# A nanobody on a Candidatus Thioglobus methyltransferase-domain protein, edit by edit

The surface covered here is a mostly greasy patch with charged and polar residues around it. It is built from helix, strand and loop residues of the target, a methyltransferase type 12 domain-containing protein from Candidatus Thioglobus. The binder is a nanobody that reaches this patch with all three of its CDR loops.

Target sequence: MIDIGCGVSILADNLLAKGFNNISLLELSTIALETLKHRLKKSADKLTLYNENILDFESDSTFKLWHDRAVFHFLTDPKDQQTYLQKLDQYLQKDGLFLLATFSPDGPKECSKLNIVQYDQTKICNLLGDKFSLIKTLNEKHPHPNGSIQSFNYFLFQKTK

Starting nanobody: QVQLQESGGGLEQAGDSLRLSCAASGLTFIYYDSGWFRQAPGKEREFVAYISDVLDGIYYTNSVKGRFTISRDNAKNTVYLQMNSLKPEDTAVYYCARDVLRLLRGLGDDWEYWGQGTQVTVSS

Predicted complex (target, then binder):
Amino acid sequence: MIDIGCGVSILADNLLAKGFNNISLLELSTIALETLKHRLKKSADKLTLYNENILDFESDSTFKLWHDRAVFHFLTDPKDQQTYLQKLDQYLQKDGLFLLATFSPDGPKECSKLNIVQYDQTKICNLLGDKFSLIKTLNEKHPHPNGSIQSFNYFLFQKTK
Amino acid sequence: QVQLQESGGGLEQAGDSLRLSCAASGLTFIYYDSGWFRQAPGKEREFVAYISDVLDGIYYTNSVKGRFTISRDNAKNTVYLQMNSLKPEDTAVYYCARDVLRLLRGLGDDWEYWGQGTQVTVSS
Repeated sequence: MIDIGCGVSILADNLLAKGFNNISLLELSTIALETLKHRLKKSADKLTLYNENILDFESDSTFKLWHDRAVFHFLTDPKDQQTYLQKLDQYLQKDGLFLLATFSPDGPKECSKLNIVQYDQTKICNLLGDKFSLIKTLNEKHPHPNGSIQSFNYFLFQKTK
Repeated sequence: QVQLQESGGGLEQAGDSLRLSCAASGLTFIYYDSGWFRQAPGKEREFVAYISDVLDGIYYTNSVKGRFTISRDNAKNTVYLQMNSLKPEDTAVYYCARDVLRLLRGLGDDWEYWGQGTQVTVSS
């Protein structure tokens, strides 16, 4: 699997603690990756780390699962969105799973003072086209420390072409 | 529609072995996660074992580690639970379950697809 972005996530920690392997992390921030390596100590040797921008990502590997929680929605330029989707198509195996979480249309319009693009099912399905089949959707609401509610849409796709 | 059918339950003596099977039909894609749960009399249903098709991973609850083995035969759409060194505490109705990406979503009892259960009884 590959996990796209988010240097404070404990997802890799939880998967490693349960004995799972074949975990790749892509993260732009060197500081975030160094923090993760310090936190995981010797267990970090079980990970494949890519200190890269997703738009320039290169690998000799392909993946069965492409996990993106709130990274794709920072790509506000349609050209960057298309570049991301080209990387997704190139490195996700046929029949592989794409799990995407974005802010929903009733959620925030920015994150960390940066603009984001909100997605509903219609918008993301139109963007991905016929190479991907929608398997499942979920809306989830997270309380923010400031008292507001962050509304996320989760989309699970299978690459069918 | 997805249907799950457990088989292989029965009455065993402590220290004996038993193998459960869970046959699936109606699967719409190849990447399901599979789990075994159990419910003892008067208790809540609890997680036992998990196997992932997409993560190539296996996980057990602590009380069954080293005694139970989960496996799968994808050609038969069947998941197995080999139960060795059975204890009276293993007495329960055993359920198989299927869902997607459960390790990322938690291993609670809110899975999408469930079998009807098979009784395992272990006498001392």

Numbering is sequential along each chain as shown, not an antibody scheme. All structures and binding outcomes here are computed, and none has been measured.

At the start, binder residues L101, L103 and L104 in CDR3 and L55 in CDR2 cover the target's greasy residues, among them M1, L11, L15, F20, L65, L97, L99 and L156. CDR1 lies along D95, I135 and Q158. Binder D99 and E112 form salt bridges with target K136, while binder R105 sits close to that same lysine with a like charge. Each mutant below is compared with the best design so far, "the reference".

## CDR1 and the CDR3 leucines

The first mutant carries Y31V in CDR1 and L103A in CDR3. Predicted verdict: an equivalent binder, so the reference stays as it is. Y31 lies against target D95, G96 and L97; V31 keeps L97 and picks up Q158 instead. L103 covers L15, K18 and F20, whereas A103 keeps only F20 and adds a hydrogen bond from its own backbone to K18. Binder F29 also lets go of I135. Both new side chains are smaller, and the new contacts may roughly offset the lost ones.

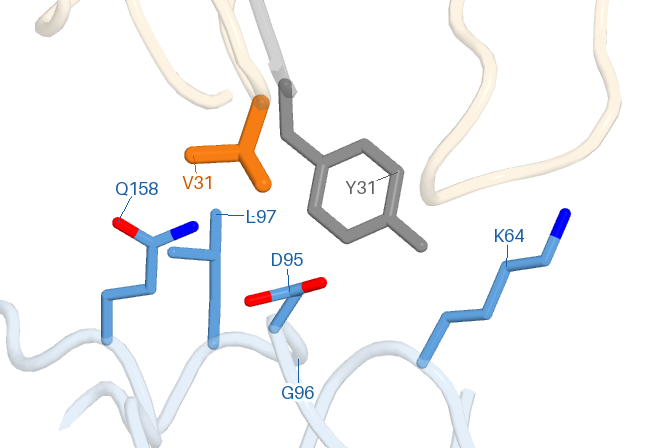
Close-up of Y31V near target residues D95, L97 and Q158, with the old side chain in gray, the new one in orange and the target's residues in blue. The close-ups each come from a single predicted structure, whose polar contacts are dashed; the description keeps to bonds found in a majority of the models.

Now L103F alone, in CDR3. As far as binding the target goes, this edit is predicted to be neutral, and it isn't carried forward. L103 touches L15, K18 and F20. F103 holds on to L15 and F20 and trades K18 for L65. Around it, binder L55 gains L15 while binder L104 loses it. The likely reading is a reshuffle among greasy contacts with little net change.

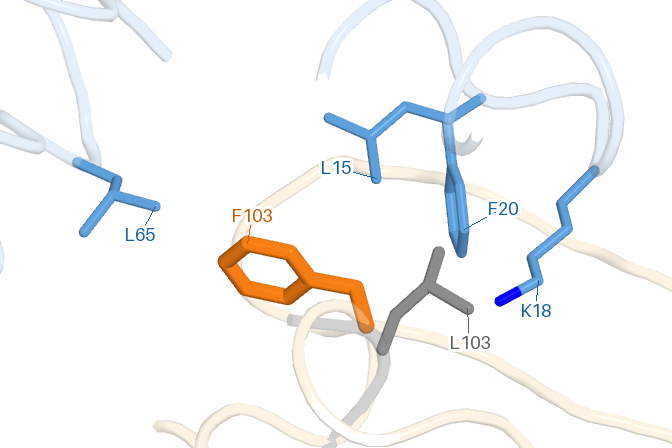
Close-up of L103F, with target residues L15, K18, F20 and L65.

Back in CDR1, the next mutant pairs F29V with I30T. Once both are adopted, the binder is predicted to bind the target more tightly, and they become part of the reference. V29 keeps the contacts F29 had, with I135 and Q158. I30 merely rests against D95, but T30 hydrogen-bonds to it and adds a backbone hydrogen bond to Q158. A polar threonine probably suits an acidic neighbor better than isoleucine does, though the two edits were not separated. Elsewhere Y31 loses L97, L103 loses K18 and L104 loses L15, so the gain comes despite some thinner contacts.

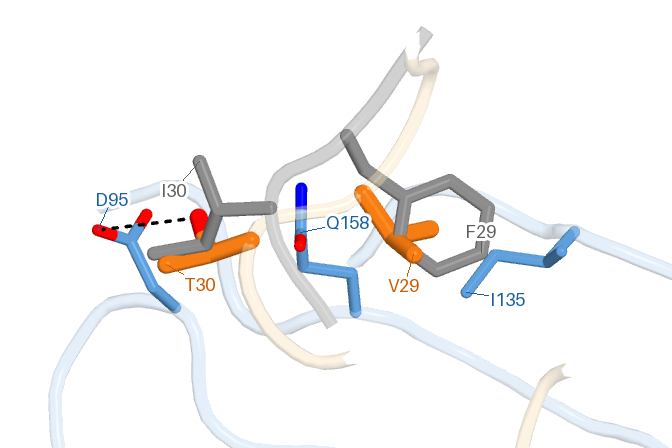
Close-up of F29V and I30T, with target residues D95, I135 and Q158.

V29F, which restores the original phenylalanine, comes together with L103P. The modelled comparison places this mutant below the reference, which is kept. F29 touches I135 but no longer Q158, and T30 loses its backbone hydrogen bond to Q158. P103 gives up L15, stays on F20 and makes a backbone hydrogen bond to K18; L104 regains L15. Losing L15 at position 103 is not a sufficient explanation, since L103A lost it too without a predicted penalty. The weaker hold on Q158 may matter more, but the pair can't be untangled.

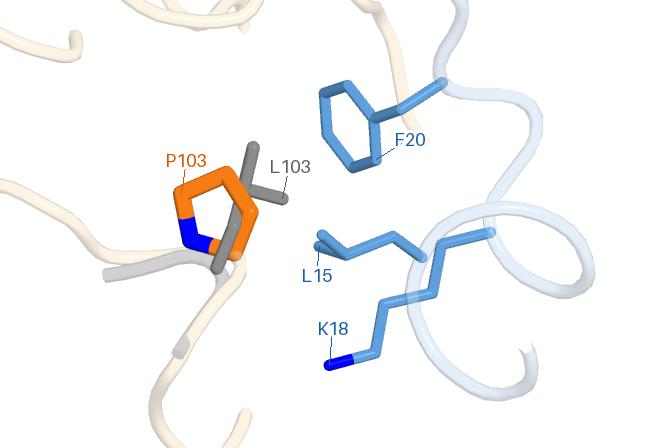
Close-up of L103P, with target residues L15, K18 and F20.

Another CDR3 pair is L103R with L104A. Introducing them is predicted to decrease affinity for the target by a large margin, so neither is kept. In the reference, L103 covers L15 and F20, and L104 covers L11. The mutant has no reliably predicted pose, so its new contacts can't be read. A plausible reason is that a charged arginine and a small alanine are poor stand-ins for two greasy leucines, but the blame can't be divided.

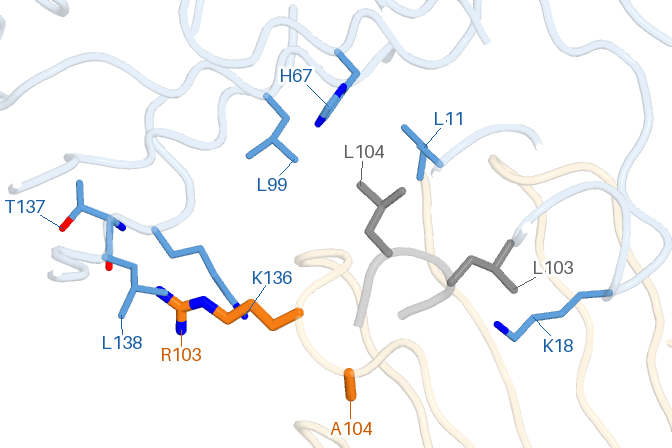
Close-up of L103R and L104A, laid onto the earlier design's pose, with target residues including L11, K18 and K136.

## The CDR2 glycine and its neighbors

G57N is a single edit in CDR2, beside target F20. The model estimates that it diminishes binding, and the reference keeps its glycine. G57 makes only marginal contact with F20. N57 looks busier: its side chain hydrogen-bonds to the backbone of G19 and rests on F20. The one listed loss is V29's contact with Q158. The contacts don't really explain the result, which is a useful warning that an added hydrogen bond need not mean a better binder.

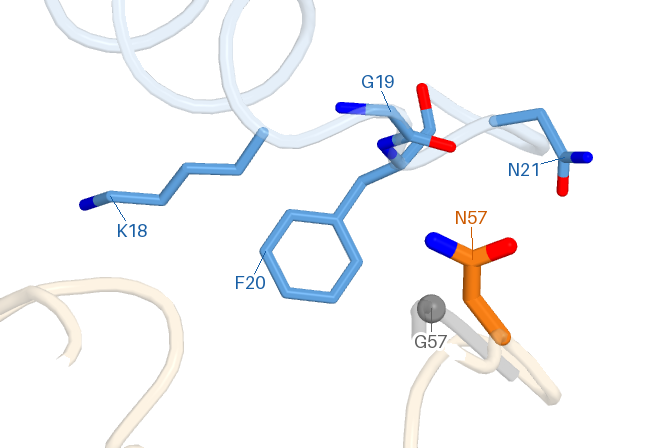
Close-up of G57N, with target residues K18, G19, F20 and N21.

G57A then appears alongside L104A. Predicted verdict: a badly impaired binder, with nothing carried forward. G57 has little contact to lose, while L104 is the residue covering L11. Again no trustworthy pose comes out, so the new contacts are unknown. Alanine's smaller side chain would cover less of L11, which may contribute. L104A has now featured in two large predicted losses, each time with a partner.

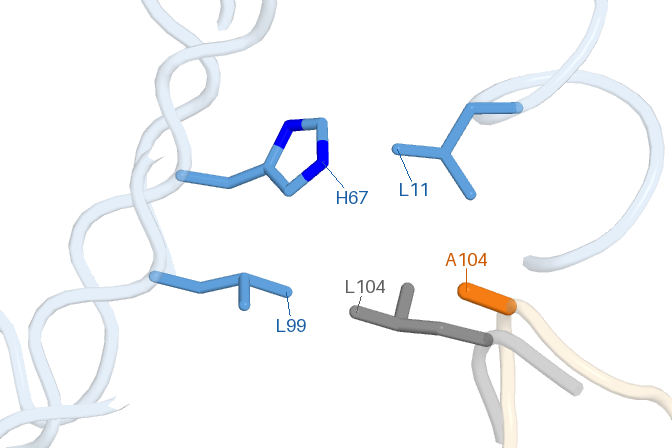
Close-up of L104A, with target residues L11, H67 and L99.

L103F returns, this time on the reference that already has V29 and T30. Here the edit is predicted to be beneficial for binding, and F103 joins the reference. L103 touches L15 and F20; F103 covers M1, L15 and L65. Binder Y59 now reaches F20, and L55 adds a backbone hydrogen bond to N22. The larger aromatic side chain probably covers more of the greasy patch. Why the same edit was neutral earlier isn't settled, but the CDR1 background is different.

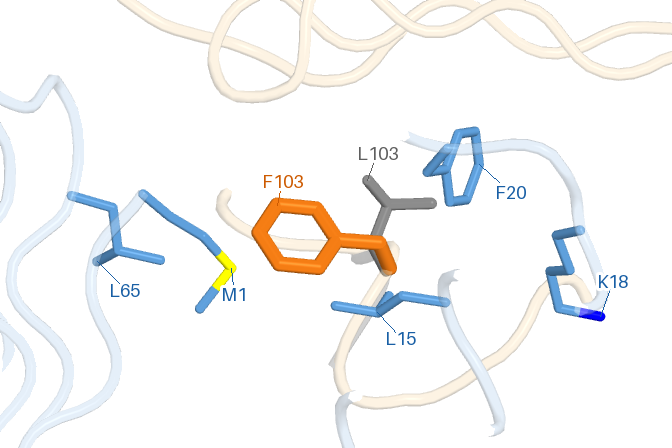
Close-up of L103F, with target residues M1, L15, K18, F20 and L65.

Two CDR2 edits come together next: Y50V and I58T. With both adopted, the binder is predicted to bind more tightly again, and both go into the reference. On paper this is surprising. Y50 rests on F20, and V50 has only slight contact with it. I58 grazes F20, and T58 grazes K18 and F20. L55 even loses its backbone hydrogen bond to N22. The contacts don't explain the improvement, and nothing here shows which edit is responsible.

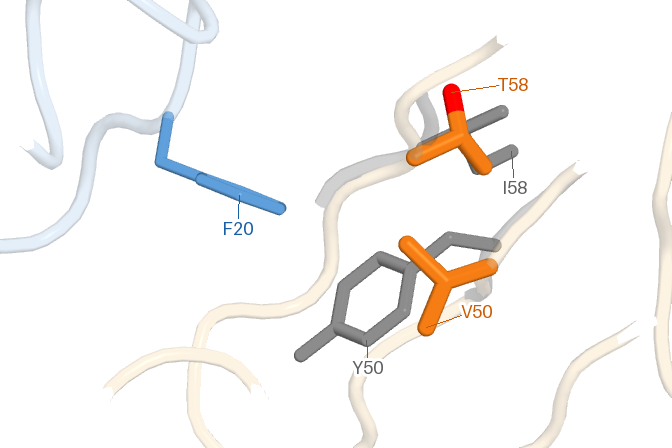
Close-up of I58T and Y50V, with target residue F20.

## Across CDR2 and the strand-facing residues

G57Q is combined with L101A in CDR3. The computed ranking puts this mutant below the reference, which is unchanged. Q57's side chain hydrogen-bonds to the backbone of G19 and N21 and touches F20. L101 covers L65, L97 and L99, but A101 has only slight contact with L65. V29 and V100 gain L97 and L104 gains M1, while L55 loses L15 and D99 loses its salt bridge with K136. R105 also moves away from K136. The smaller alanine probably leaves greasy strand surface uncovered, though G57Q may share the cost.

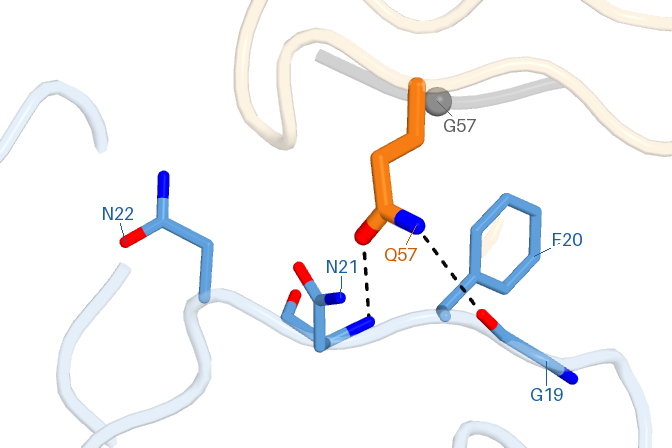
Close-up of G57Q, with target residues G19, F20, N21 and N22.

V29R in CDR1 comes with T58L in CDR2. Introducing the pair is predicted to decrease the binder's affinity for the target, so both are dropped. V29 sits on I135 and Q158; R29 keeps only I135, and T30 loses its backbone hydrogen bond to Q158. Position 58 has the same slight contacts with K18 and F20 either way. F103 swaps M1 and L65 for F20, V54 gains K64 and L101 gains L156. A charged arginine is probably a poorer match for I135 than valine, but T58L isn't cleared.

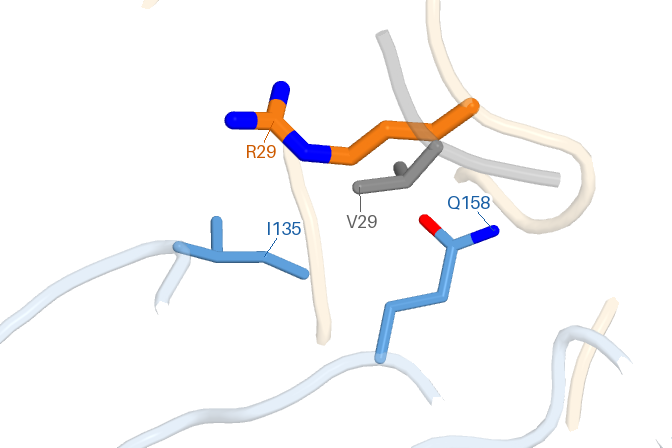
Close-up of V29R, with target residues I135 and Q158.

V29S and T30I change both neighbors in CDR1. The model estimates that together they strongly diminish binding, and the reference stands. The roles largely swap. S29 takes over the hydrogen bond to D95 and the backbone hydrogen bond to Q158, while I30 covers L97, I135 and Q158. L101 gains L156, and F103 exchanges M1 for F20. With so much apparently preserved, the contacts don't account for a drop this large.

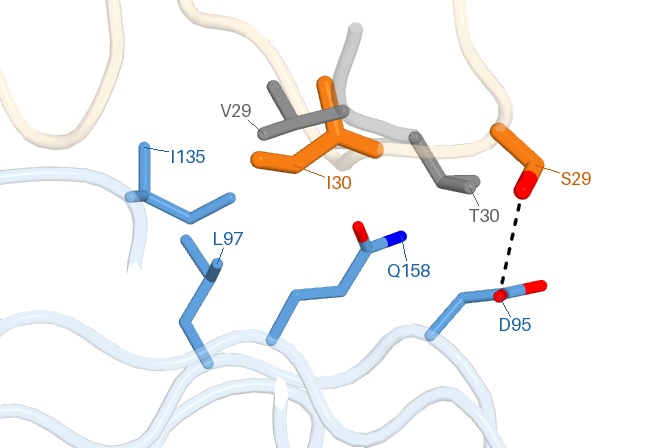
Close-up of T30I and V29S, with target residues D95, L97, I135 and Q158.

L55W in CDR2 is paired with L101Y in CDR3. Predicted verdict: a severely impaired binder, and neither edit is kept. W55 retains M1, L15 and F20 and adds L65. Y101, however, keeps only L99 of the L65, L97 and L99 set. T30 loses its hydrogen bond to D95, Y31 trades its hydrogen bond to Q93 for contact with L97, and F20 passes from Y59 to F103. Tyrosine's bulk and polarity may suit the greasy strands poorly, but L55W could be equally at fault.

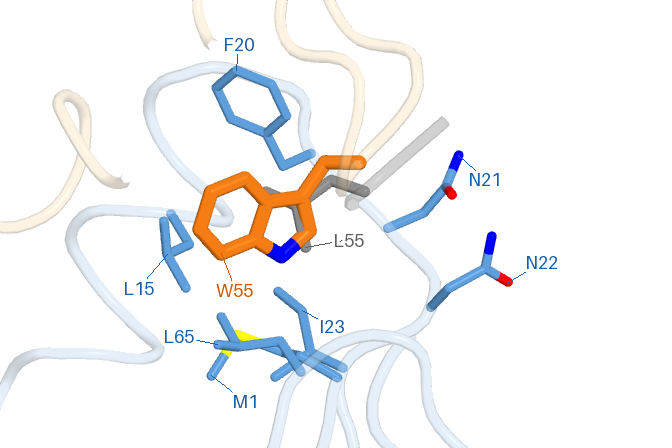
Close-up of L55W, with target residues M1, L15, F20 and L65 among those drawn.

V54R and Y59L are both in CDR2. For binding, the pair is predicted to be strongly detrimental, so the reference keeps V54 and Y59. V54 lies on L65, and Y59 covers K18 and F20. The mutant's pose is too uncertain to read contacts from. An arginine would bring positive charge to a greasy contact next to K64, a likely problem, though losing the Y59 aromatic ring may matter as well.

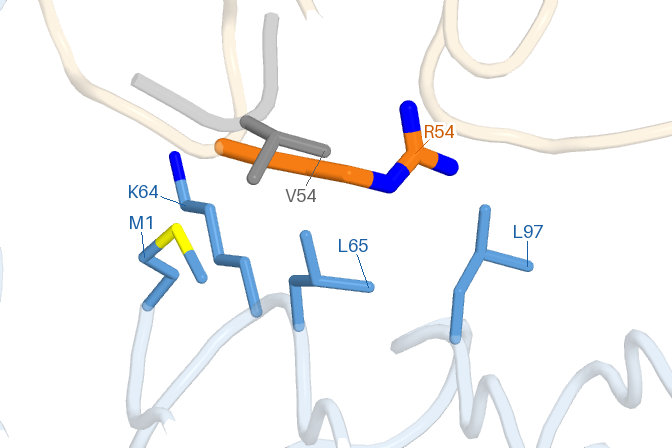
Close-up of V54R, with target residues M1, K64, L65 and L97.

L55I and T58S are milder CDR2 swaps. With them in place, the binder is predicted to bind the target as before, and the reference is left alone. L55 covers M1, L15 and F20; I55 covers M1, F20 and I23. S58 has the same slight contacts as T58. V54 gains K64, and D56 gains contact and a backbone-to-backbone hydrogen bond with N21, while V29 loses Q158 and Y31 loses its hydrogen bond to Q93. Both swaps keep size and polarity similar, which fits the flat result.

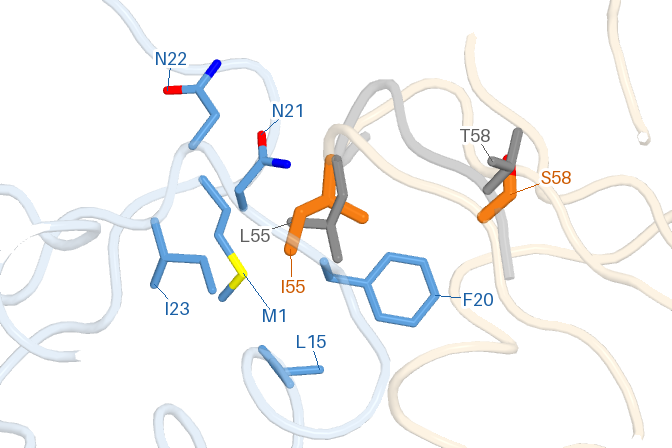
Close-up of L55I and T58S, with target residues M1, L15, F20 and I23 among those drawn.

The best design overall is therefore the start plus F29V, I30T, L103F, Y50V and I58T, and it is predicted to bind far better than the start.

Best design: QVQLQESGGGLEQAGDSLRLSCAASGLTVTYYDSGWFRQAPGKEREFVAVISDVLDGTYYTNSVKGRFTISRDNAKNTVYLQMNSLKPEDTAVYYCARDVLRFLRGLGDDWEYWGQGTQVTVSS

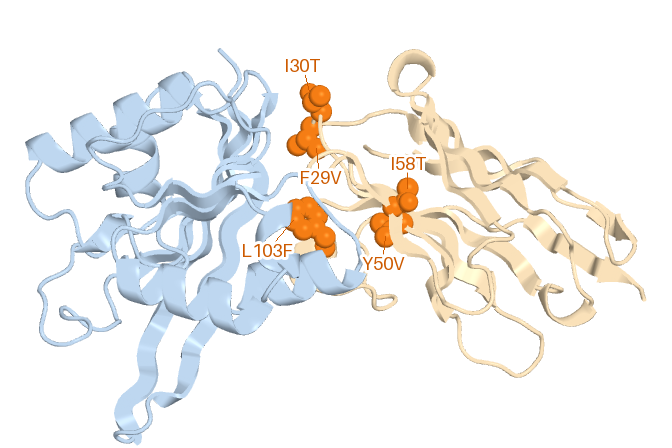
The whole final complex, with the target in pale blue, the binder in pale orange and the side chains that differ from the start as orange spheres.

## What this target wants from a binder

The predictions favor a greasy core with polar contacts around it. At 101 and 104, keep leucine: L101 covers L65, L97 and L99, L104 covers L11, and every mutant that changed either one fell, though always with a partner edit. Position 103 favors phenylalanine over M1, L15 and L65, at least with V29 and T30 present. Arginine there went badly, but alongside L104A.

In CDR2, position 55 wants a greasy side chain of leucine's size, and isoleucine looks tolerable. V54 on L65 and Y59 on K18 and F20 are best left alone, although they were only changed together. Leave G57 as glycine: asparagine alone was predicted to be worse despite its new hydrogen bond. V50 and T58 are favored as a pair, for reasons the contacts don't show.

In CDR1, the favored pair is V29 against I135 and Q158 with T30 hydrogen-bonded to D95. Y31 adds a hydrogen bond to Q93, but its one replacement, made with L103A, was neutral.

Around K136, acidic side chains make sense, as D99 and E112 show. R105 puts a like charge nearby and was never varied, so it is an open question worth testing. Above all, avoid placing charge on the greasy patch or trimming its leucines, and don't judge an edit by its contact list alone.